# Fitting a nanobody to a four helix bundle

The surface this binder covers is largely helical, a stretch of hydrophobic side chains and small residues with an arginine among them. It belongs to a four helix bundle protein from the Microgenomates group, and the sequence shown may be just one domain.

Target: MERSSSAVIDAIAEAYSSYYFNDKIKILYSGRREAGETQSHIRKLEGKGYINNEKANEVILEYEGLIRGINAFINDLKKQRESKKDKGV

Starting nanobody: QVQLAETGGGLVQPGGARTLSCAASESITNFNLMGWYRQAPGKPRELVAEITSGGDTFYGDSLKGRFTISRDNAANTVNLQMNNLAPEDTALYYCNAQRFEGGKFRFYWGQGTQVTVSS

Co-folded model of the target and the binder:
């Protein structure tokens, strides 16, 4: 017995949604890693005298906020993915 | 170009309350993180509060639970309720908005609004 066209459309939508969440999370992990590497680079520039302490601290503070935002977004995407999974697909 | 506009600053007596609002030139739902920072004369800028698109909040360590950040999607503002204000809260308060888009981090700052706490 073949599934109805509605059931096939539902299966495609669920697969696409799961794929979308996983890809977005992967991109966010990469962005978090780059933010941390940028903070390290800023500290190296400060240590070499290319930027002063005040400017370095300002940029570091901004990147700390970004990392917090990225982490929260990852967690929200994971919650959304779990919610769709719990619908019994 | 994203523009952020702070309102609600001014002179307030010790123990008083004040609400700061930050409006954006585009929907605030477009940002992963929005928040408030402050800078008193001669001091480094510091985190006051941040709120994510999902509603999670973060607060600076020195605020002792006196400040509350919230989103108002209908008004398109991010608001900071400040209670029991003291002279040490005197500072220029900046709205900040951030998003990760296309593999890049984008940062936006407002011009700041002054809060002055004096008797």
């Amino acid at each position: 017995m073949e599934r109805s066209s509605s059931a096939v459309i539902d299966a495609i939508a669920e697969a696409y949604s799961s794929y979308y969440f996983n890809d977005k999370i992967k991109i966010l992990y990469s962005g978090r890693r780059e933010a941390g590497e940028t903070q390290s680079h800023i500290r190296k520039l400060e240590g070499k005298g290319y930027i002063n302490n005040e400017k370095a601290n300002e940029v570091i503070l901004e990147y700390e906020g970004l990392i917090r935002g990225i982490n929260a977004f990852i967690n929200d995407l994971k919650k959304q993915r779990e919610s769709k999974k719990d619908k019994g697909v | 170009q994203v523009q952020l506009a702070e309102t609600g600053g001014g002179l307030v007596q010790p123990g008083g309350a004040r609400t700061l609002s930050c409006a954006a030139s585009e929907s605030i739902t477009n940002f992963n993180l929005m928040g408030w920072y402050r800078q008193a004369p001669g001091k480094p800028r510091e985190l006051v509060a941040e709120i994510t698109s999902g509603g999670d909040t973060f607060y600076g360590d020195s605020l002792k639970g006196r400040f509350t950040i919230s989103r108002d999607n209908a008004a398109n503002t991010v608001n900071l309720q400040m209670n029991n204000l003291a002279p040490e809260d005197t500072a220029l308060y900046y709205c900040n908005a951030q998003r990760f888009e296309g593999g890049k981090f984008r940062f936006y700052w407002g011009q700041g609004t002054q809060v002055t706490v004096s008797s």

All structures here are models, and every effect on binding is computed rather than measured. Residues are numbered sequentially along each chain, not by an antibody scheme. Each trial makes replacements in the parent, the best nanobody so far.

## Trial 1

Problem: What do F100L and G102Y, both in CDR3, do to the starting design?

Solution: Predicted binding is stronger, and this variant becomes the parent. F100 lies against target L28, whereas L100 has no lasting contact, and neither does position 102 before or after. Binder F105 also leaves target I70. The contacts do not explain the gain, and neither replacement can be credited alone.

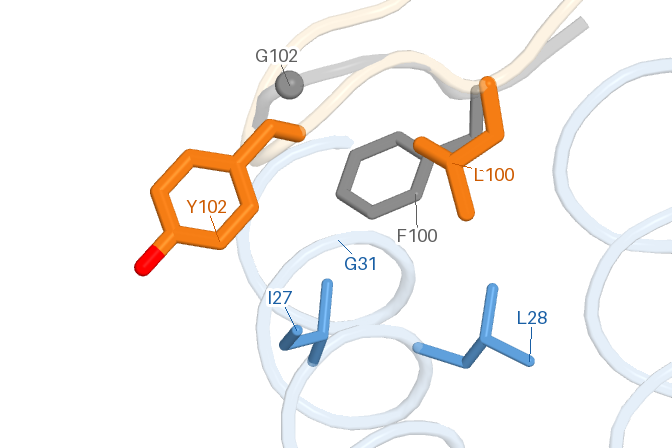
F100L and G102Y with target I27, L28 and G31, showing old side chains in gray, new ones in orange and target residues in blue. The close-ups each come from a single predicted structure, whose polar contacts are dashed; the discussion ignores those that don't recur across predictions.

## Trial 2

Problem: How does the parent respond to F58G in CDR2 with F105M in CDR3?

Solution: The result is a large predicted loss. In the parent, F58 rests on target R68 and F105 on target L66, but the variant cannot be placed reliably. Glycine removes a side chain and methionine swaps a rigid ring for a flexible chain, so either could be responsible.

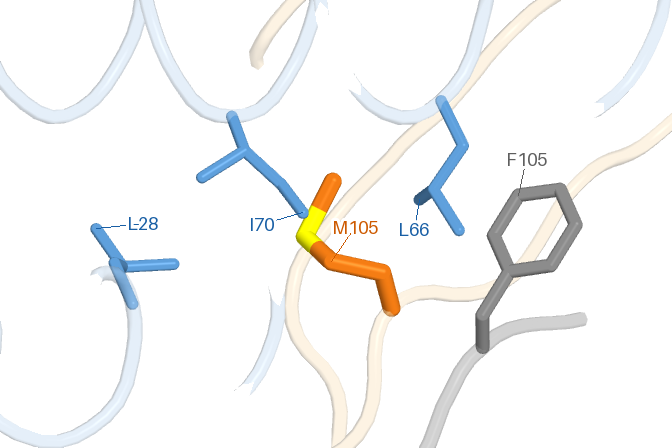
F105M with target L28, L66 and I70.

## Trial 3

Problem: What follows from F58Y in CDR2 together with L100R in CDR3?

Solution: Predicted affinity is much lower, and the binding geometry becomes uncertain. Tyrosine adds a hydroxyl to the ring that meets target R68, while arginine puts a charge where L100 has no stable contact. Their effects cannot be separated.

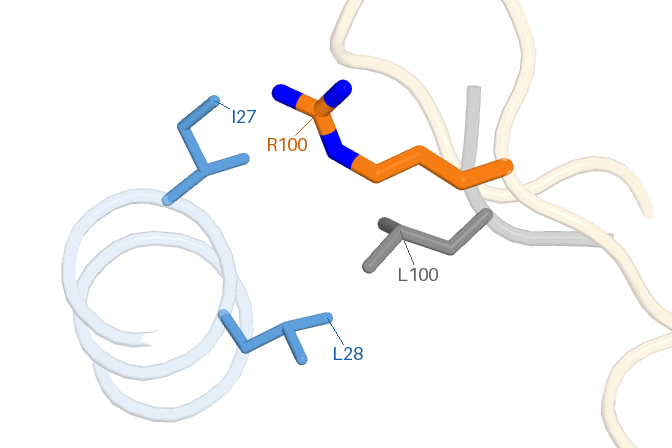
L100R overlaid on the parent's pose, with target I27 and L28.

## Trial 4

Problem: Does CDR3 accept Q98A and F107M?

Solution: The pair is predicted to be strongly deleterious. In the parent, Q98 grazes target E62, G65 and L66, and F107 leans on E62. Trimming one and removing the other's ring may leave this patch poorly covered, though the variant's model is too uncertain to show it.

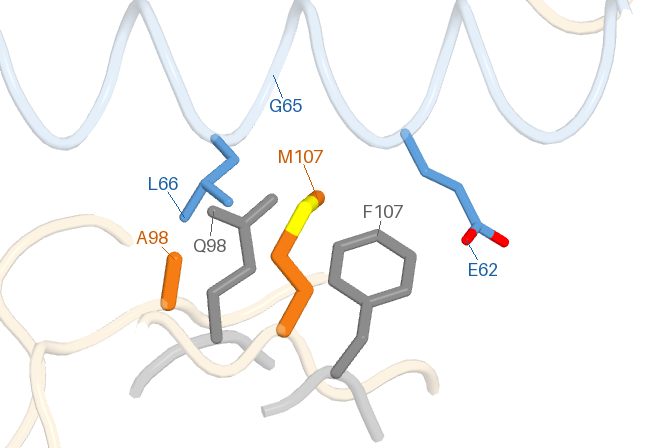
Q98A and F107M with target E62, G65 and L66.

## Trial 5

Problem: What happens when CDR3 takes F105Q and F107P?

Solution: Predicted binding is weaker, with no dependable placement on the target. The rings that meet target L66 and E62 are both gone. Glutamine is a polar partner for a leucine, and proline restricts the backbone, so both are plausible causes.

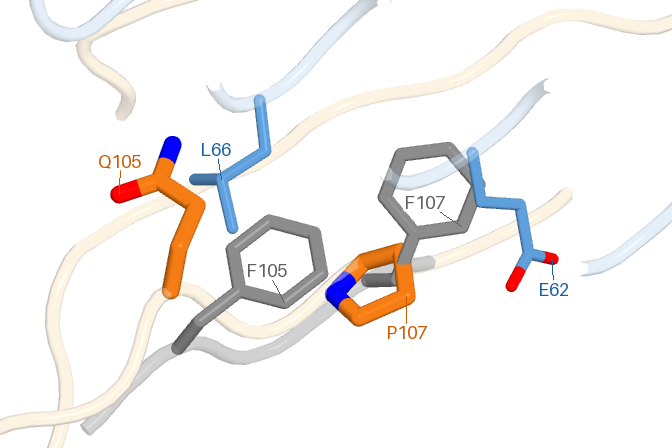
F105Q and F107P superimposed on the parent's pose, with target E62 and L66.

## Trial 6

Problem: What is the effect of F105L alone in CDR3?

Solution: Predicted affinity falls sharply. F105 sits against target L66, but with leucine the model finds no convincing arrangement. Hydrophobicity alone seems insufficient here. The ring's size or flat shape probably matters, which also fits the methionine and glutamine variants.

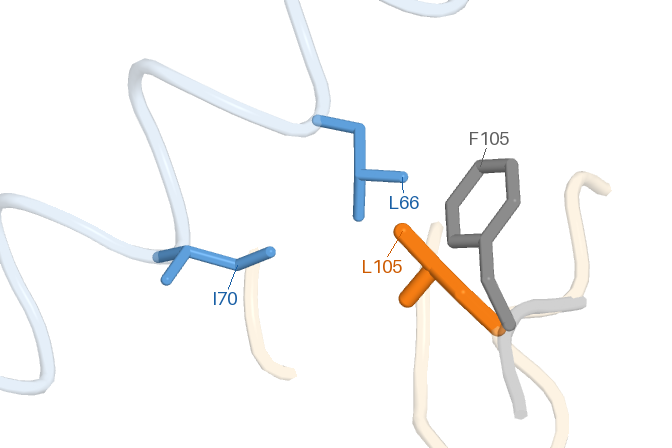
F105L laid over the parent's pose, with target L66 and I70.

## Trial 7

Problem: How does F105L fare alongside G103D, also in CDR3?

Solution: Again there is a large predicted loss, and the pose is unresolved. G103 has no persistent contact in the parent, while F105 meets target L66. F105L suffices for such a loss, so we learn only that the aspartate does not rescue it.

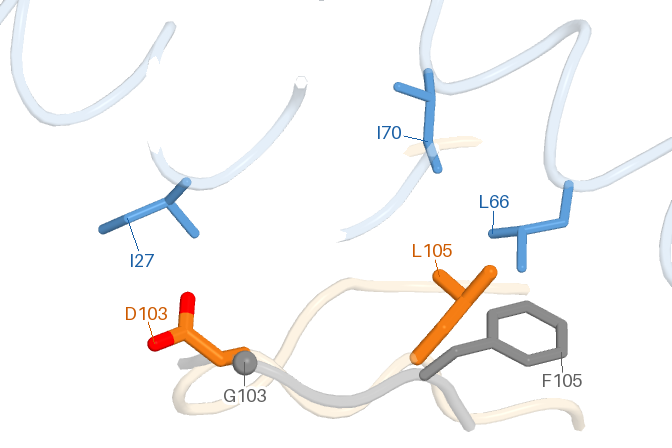
G103D and F105L overlaid on the parent's pose, with target I27, L66 and I70.

## Trial 8

Problem: What does F58V do by itself in CDR2?

Solution: Predicted binding is far weaker. F58 lies on target R68, and the valine variant has no trustworthy pose. An aromatic ring offers a broad face to arginine's long chain and flat charged tip, which a short, branched valine probably cannot match.

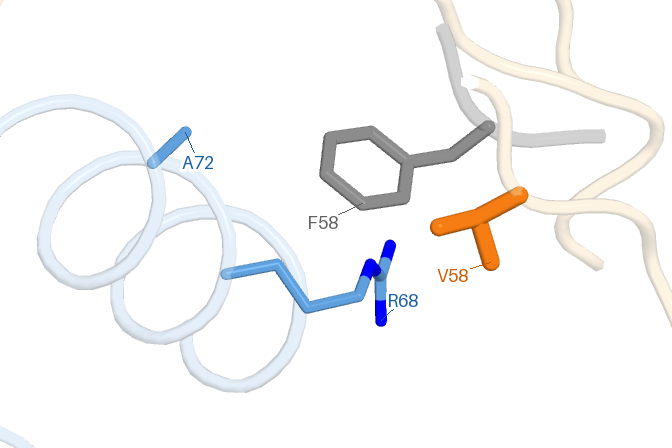
F58V with target R68 and A72.

## Trial 9

Problem: What comes of G103S in CDR3?

Solution: It is predicted to be neutral, so the parent stays. Glycine has no regular partner, and serine only brushes target I9 and A13. There appears to be room for a small side chain, but little reward.

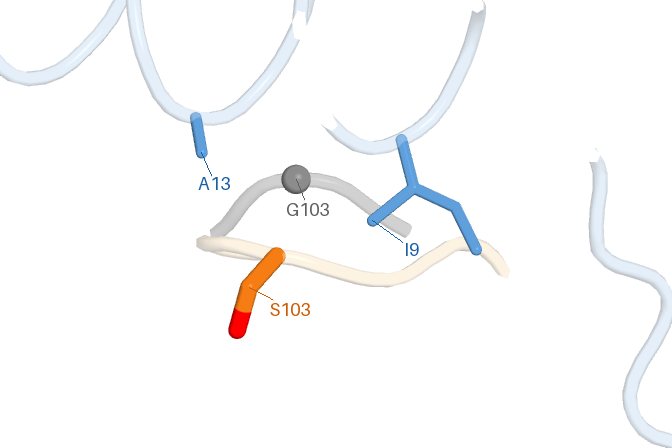
G103S with target I9 and A13, the parent laid onto the variant's pose.

## Trial 10

Problem: How do two aspartates, T52D in CDR2 and Y102D in CDR3, affect the design?

Solution: Together they give much lower predicted affinity and an uncertain pose. In the parent, T52 sits against target A72, while Y102 has no consistent contact. Each replacement adds a negative charge, and this trial cannot assign the loss to either.

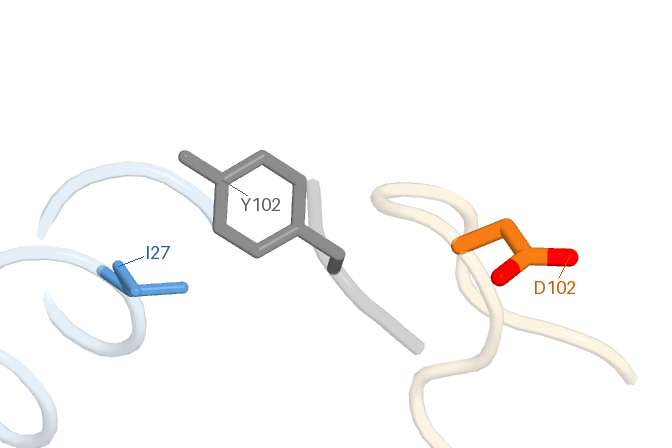
Y102D superimposed on the parent's pose, with target I27.

## Trial 11

Problem: Does G54S in CDR2 make a difference?

Solution: Predicted binding is essentially unchanged, and the serine is not kept. Neither residue holds a contact with the target, so the added hydroxyl probably just meets solvent.

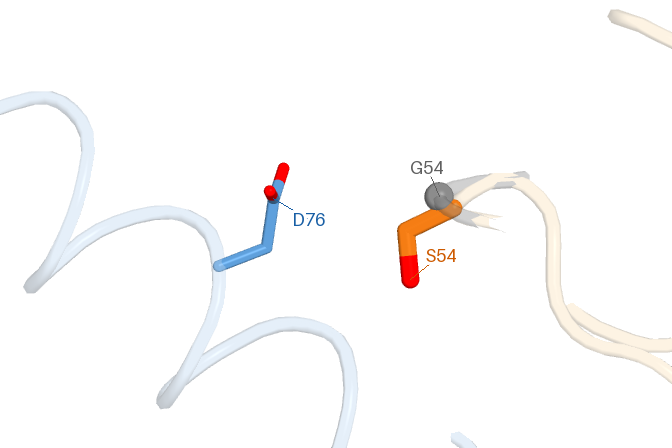
G54S with target D76.

## Trial 12

Problem: What results from L33F in CDR1 with D56E in CDR2?

Solution: The combination is predicted to be highly deleterious, and no reliable complex emerges. L33 lightly touches target G65 and G69, while D56 has no settled partner. Glycines let a binder approach a helix closely, so a ring might crowd this spot, but the longer acid cannot be ruled out.

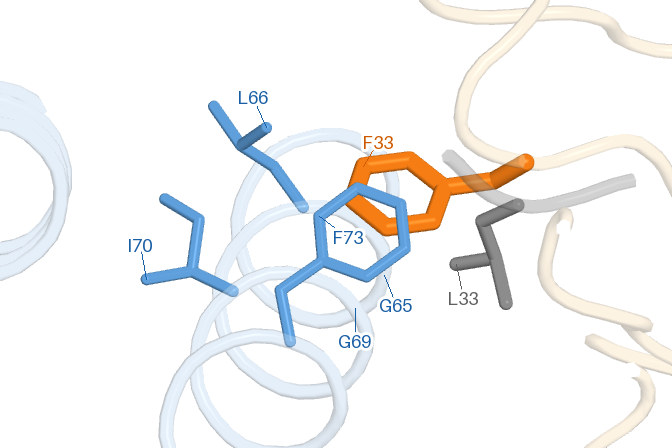
L33F with target G65, L66, G69, I70 and F73.

## Trial 13

Problem: What happens when E50D shortens an acidic side chain in CDR2?

Solution: Predicted affinity is higher, and this design becomes the parent. Both glutamate and aspartate form a salt bridge with target R68. The shorter side chain may suit the distance better, or give up less flexibility on binding.

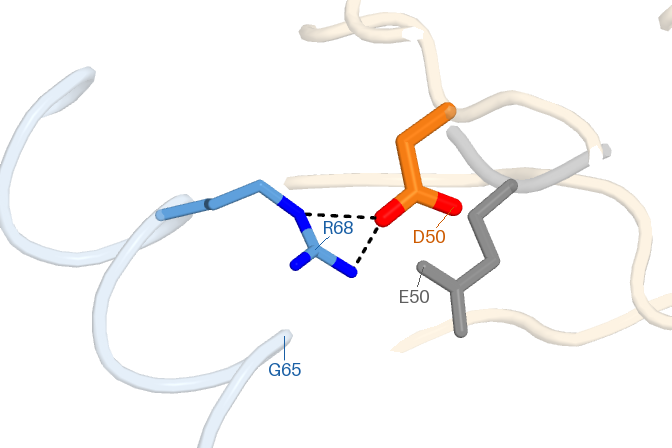
E50D with target G65 and R68.

## Trial 14

Problem: What do G103Y and R106N in CDR3 contribute?

Solution: The pair is predicted to be neutral and is set aside. G103 skims target I9 and A13 in this parent, whereas Y103 presses on A13. Binder Y102 gains packing on target Y16 and a hydrogen bond to S17, while position 106 remains unengaged. Extra contacts need not bring a predicted gain.

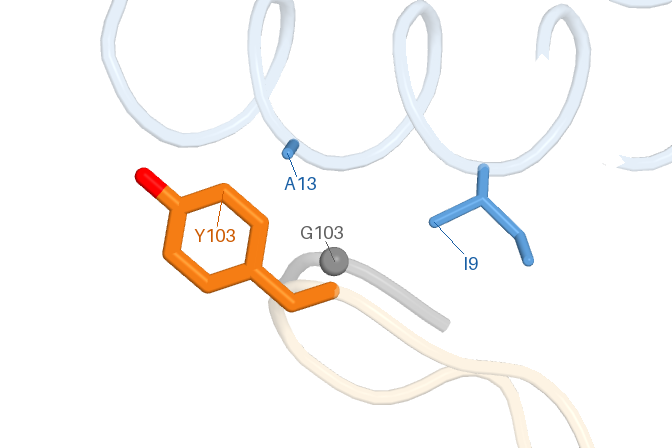
G103Y with target I9 and A13.

## Trial 15

Problem: How does the design fare with N32L in CDR1 and T52D in CDR2?

Solution: Predicted binding is much stronger, making this the new parent. N32 has no stable contact, but L32 nestles against target A72, F73 and D76. D52 keeps threonine's packing on A72 and adds a hydrogen bond to target N75. Covering nonpolar surface while pairing a polar group is a plausible explanation, though neither replacement is tested alone.

The pose also shifts. Binder L33 moves from target G65 to R68 and A72, and framework P44 reaches target N57. Binder Y37 loses its hydrogen bond to R68, and F105 leaves target L66. Since T52D also appears in trial 10, its effect should not be judged apart from its companions.

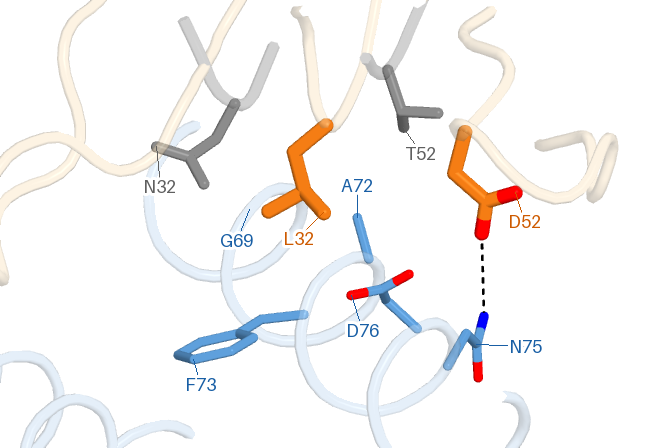
N32L and T52D with target G69, A72, F73, N75 and D76.

## Trial 16

Problem: What is the effect of G54R with F58V, both in CDR2?

Solution: This is a large predicted loss. G54 hardly reaches target K79, whereas R54 lies along N75 and K79 and forms a salt bridge with E82. Binder S53 gains hydrogen bonds to target D76 and K79, and V58 still meets R68. However, binder L32 loses target A72, and framework Y37 and R45 leave target L61. Trial 8 makes F58V a suspect, but R54 could also pull the binder away from L61.

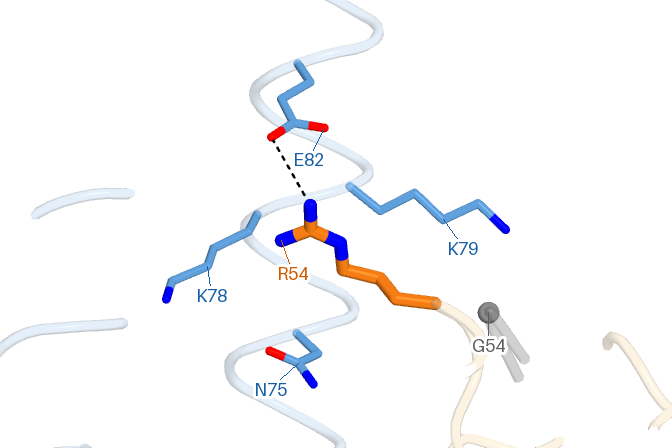
G54R with target N75, K78, K79 and E82.

## Trial 17

Problem: What does D50N in CDR2 do?

Solution: Predicted affinity is far lower. The salt bridge from D50 to target R68 gives way to a glancing touch. Asparagine is nearly the same size as aspartate but uncharged, which points to charge as the important property.

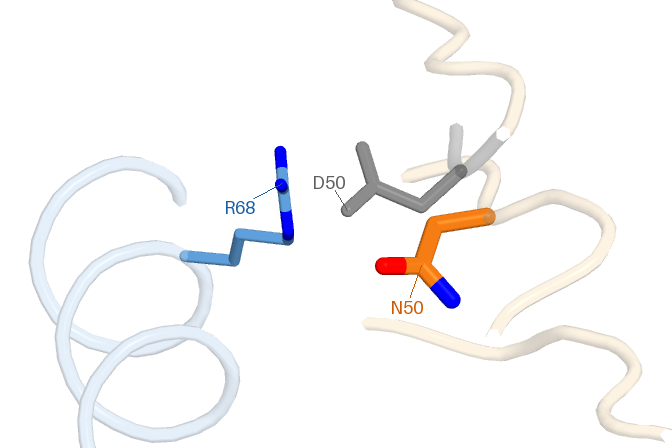
D50N with target R68.

## Trial 18

Problem: What comes of G54L in CDR2 with K104F in CDR3?

Solution: Predicted binding is about the same, and the parent is retained. L54 rests on target N75 and K79, where glycine only grazes K79. F104 meets target I9, where lysine has no lasting contact. These peripheral contacts may add little, or the two effects may cancel.

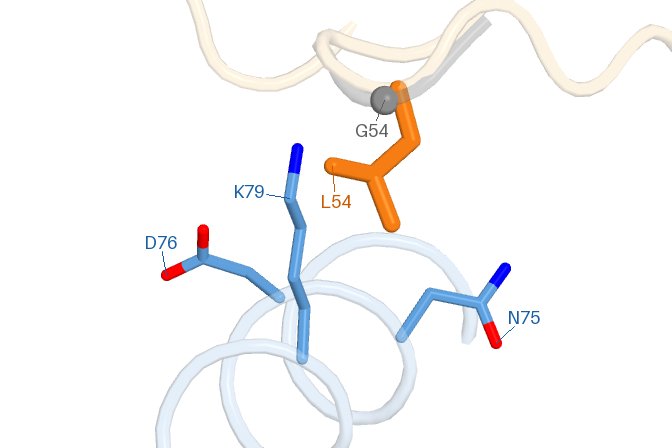
G54L with target N75, D76 and K79.

## The resulting design

The best design comes from trial 15 and carries N32L, E50D, T52D, F100L and G102Y. Its predicted binding is far stronger than the start's, and its interface is modelled with confidence.

Final nanobody: QVQLAETGGGLVQPGGARTLSCAASESITNFLLMGWYRQAPGKPRELVADIDSGGDTFYGDSLKGRFTISRDNAANTVNLQMNNLAPEDTALYYCNAQRLEYGKFRFYWGQGTQVTVSS

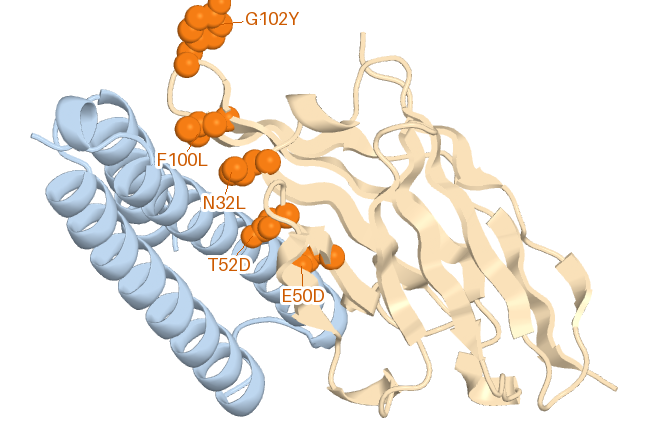
The final complex, with the target in pale blue, the binder in pale orange and side chains that differ from the start as orange spheres.

## What this target wants

Around target R68, the predictions favor a negative charge at binder position 50, aspartate over glutamate, and phenylalanine at 58. Binder L33 and L47 also lie against this arginine.

Further along the helix, they favor L32 and D52 as a pair: a hydrophobic side chain over target A72 and F73, and a hydrogen bond acceptor for N75. In the final model, binder D56 also bonds to N75 and forms a salt bridge with target K79.

In CDR3, the predictions favor phenylalanine at 105, which finally sits among target I12, G69, I70 and F73. Beside it, L100 covers target Y16 and F73, and F107 covers G65 and L66, though neither is tested alone. Framework Y37 and R45 rest on target L61.

The predictions argue against neutralizing position 50 or shrinking the rings at 58 and 105. Added contacts from positions 54, 103 and 104 bring no predicted gain in the variants tried, so preserving the central packing and salt bridge looks more useful than extending the edges.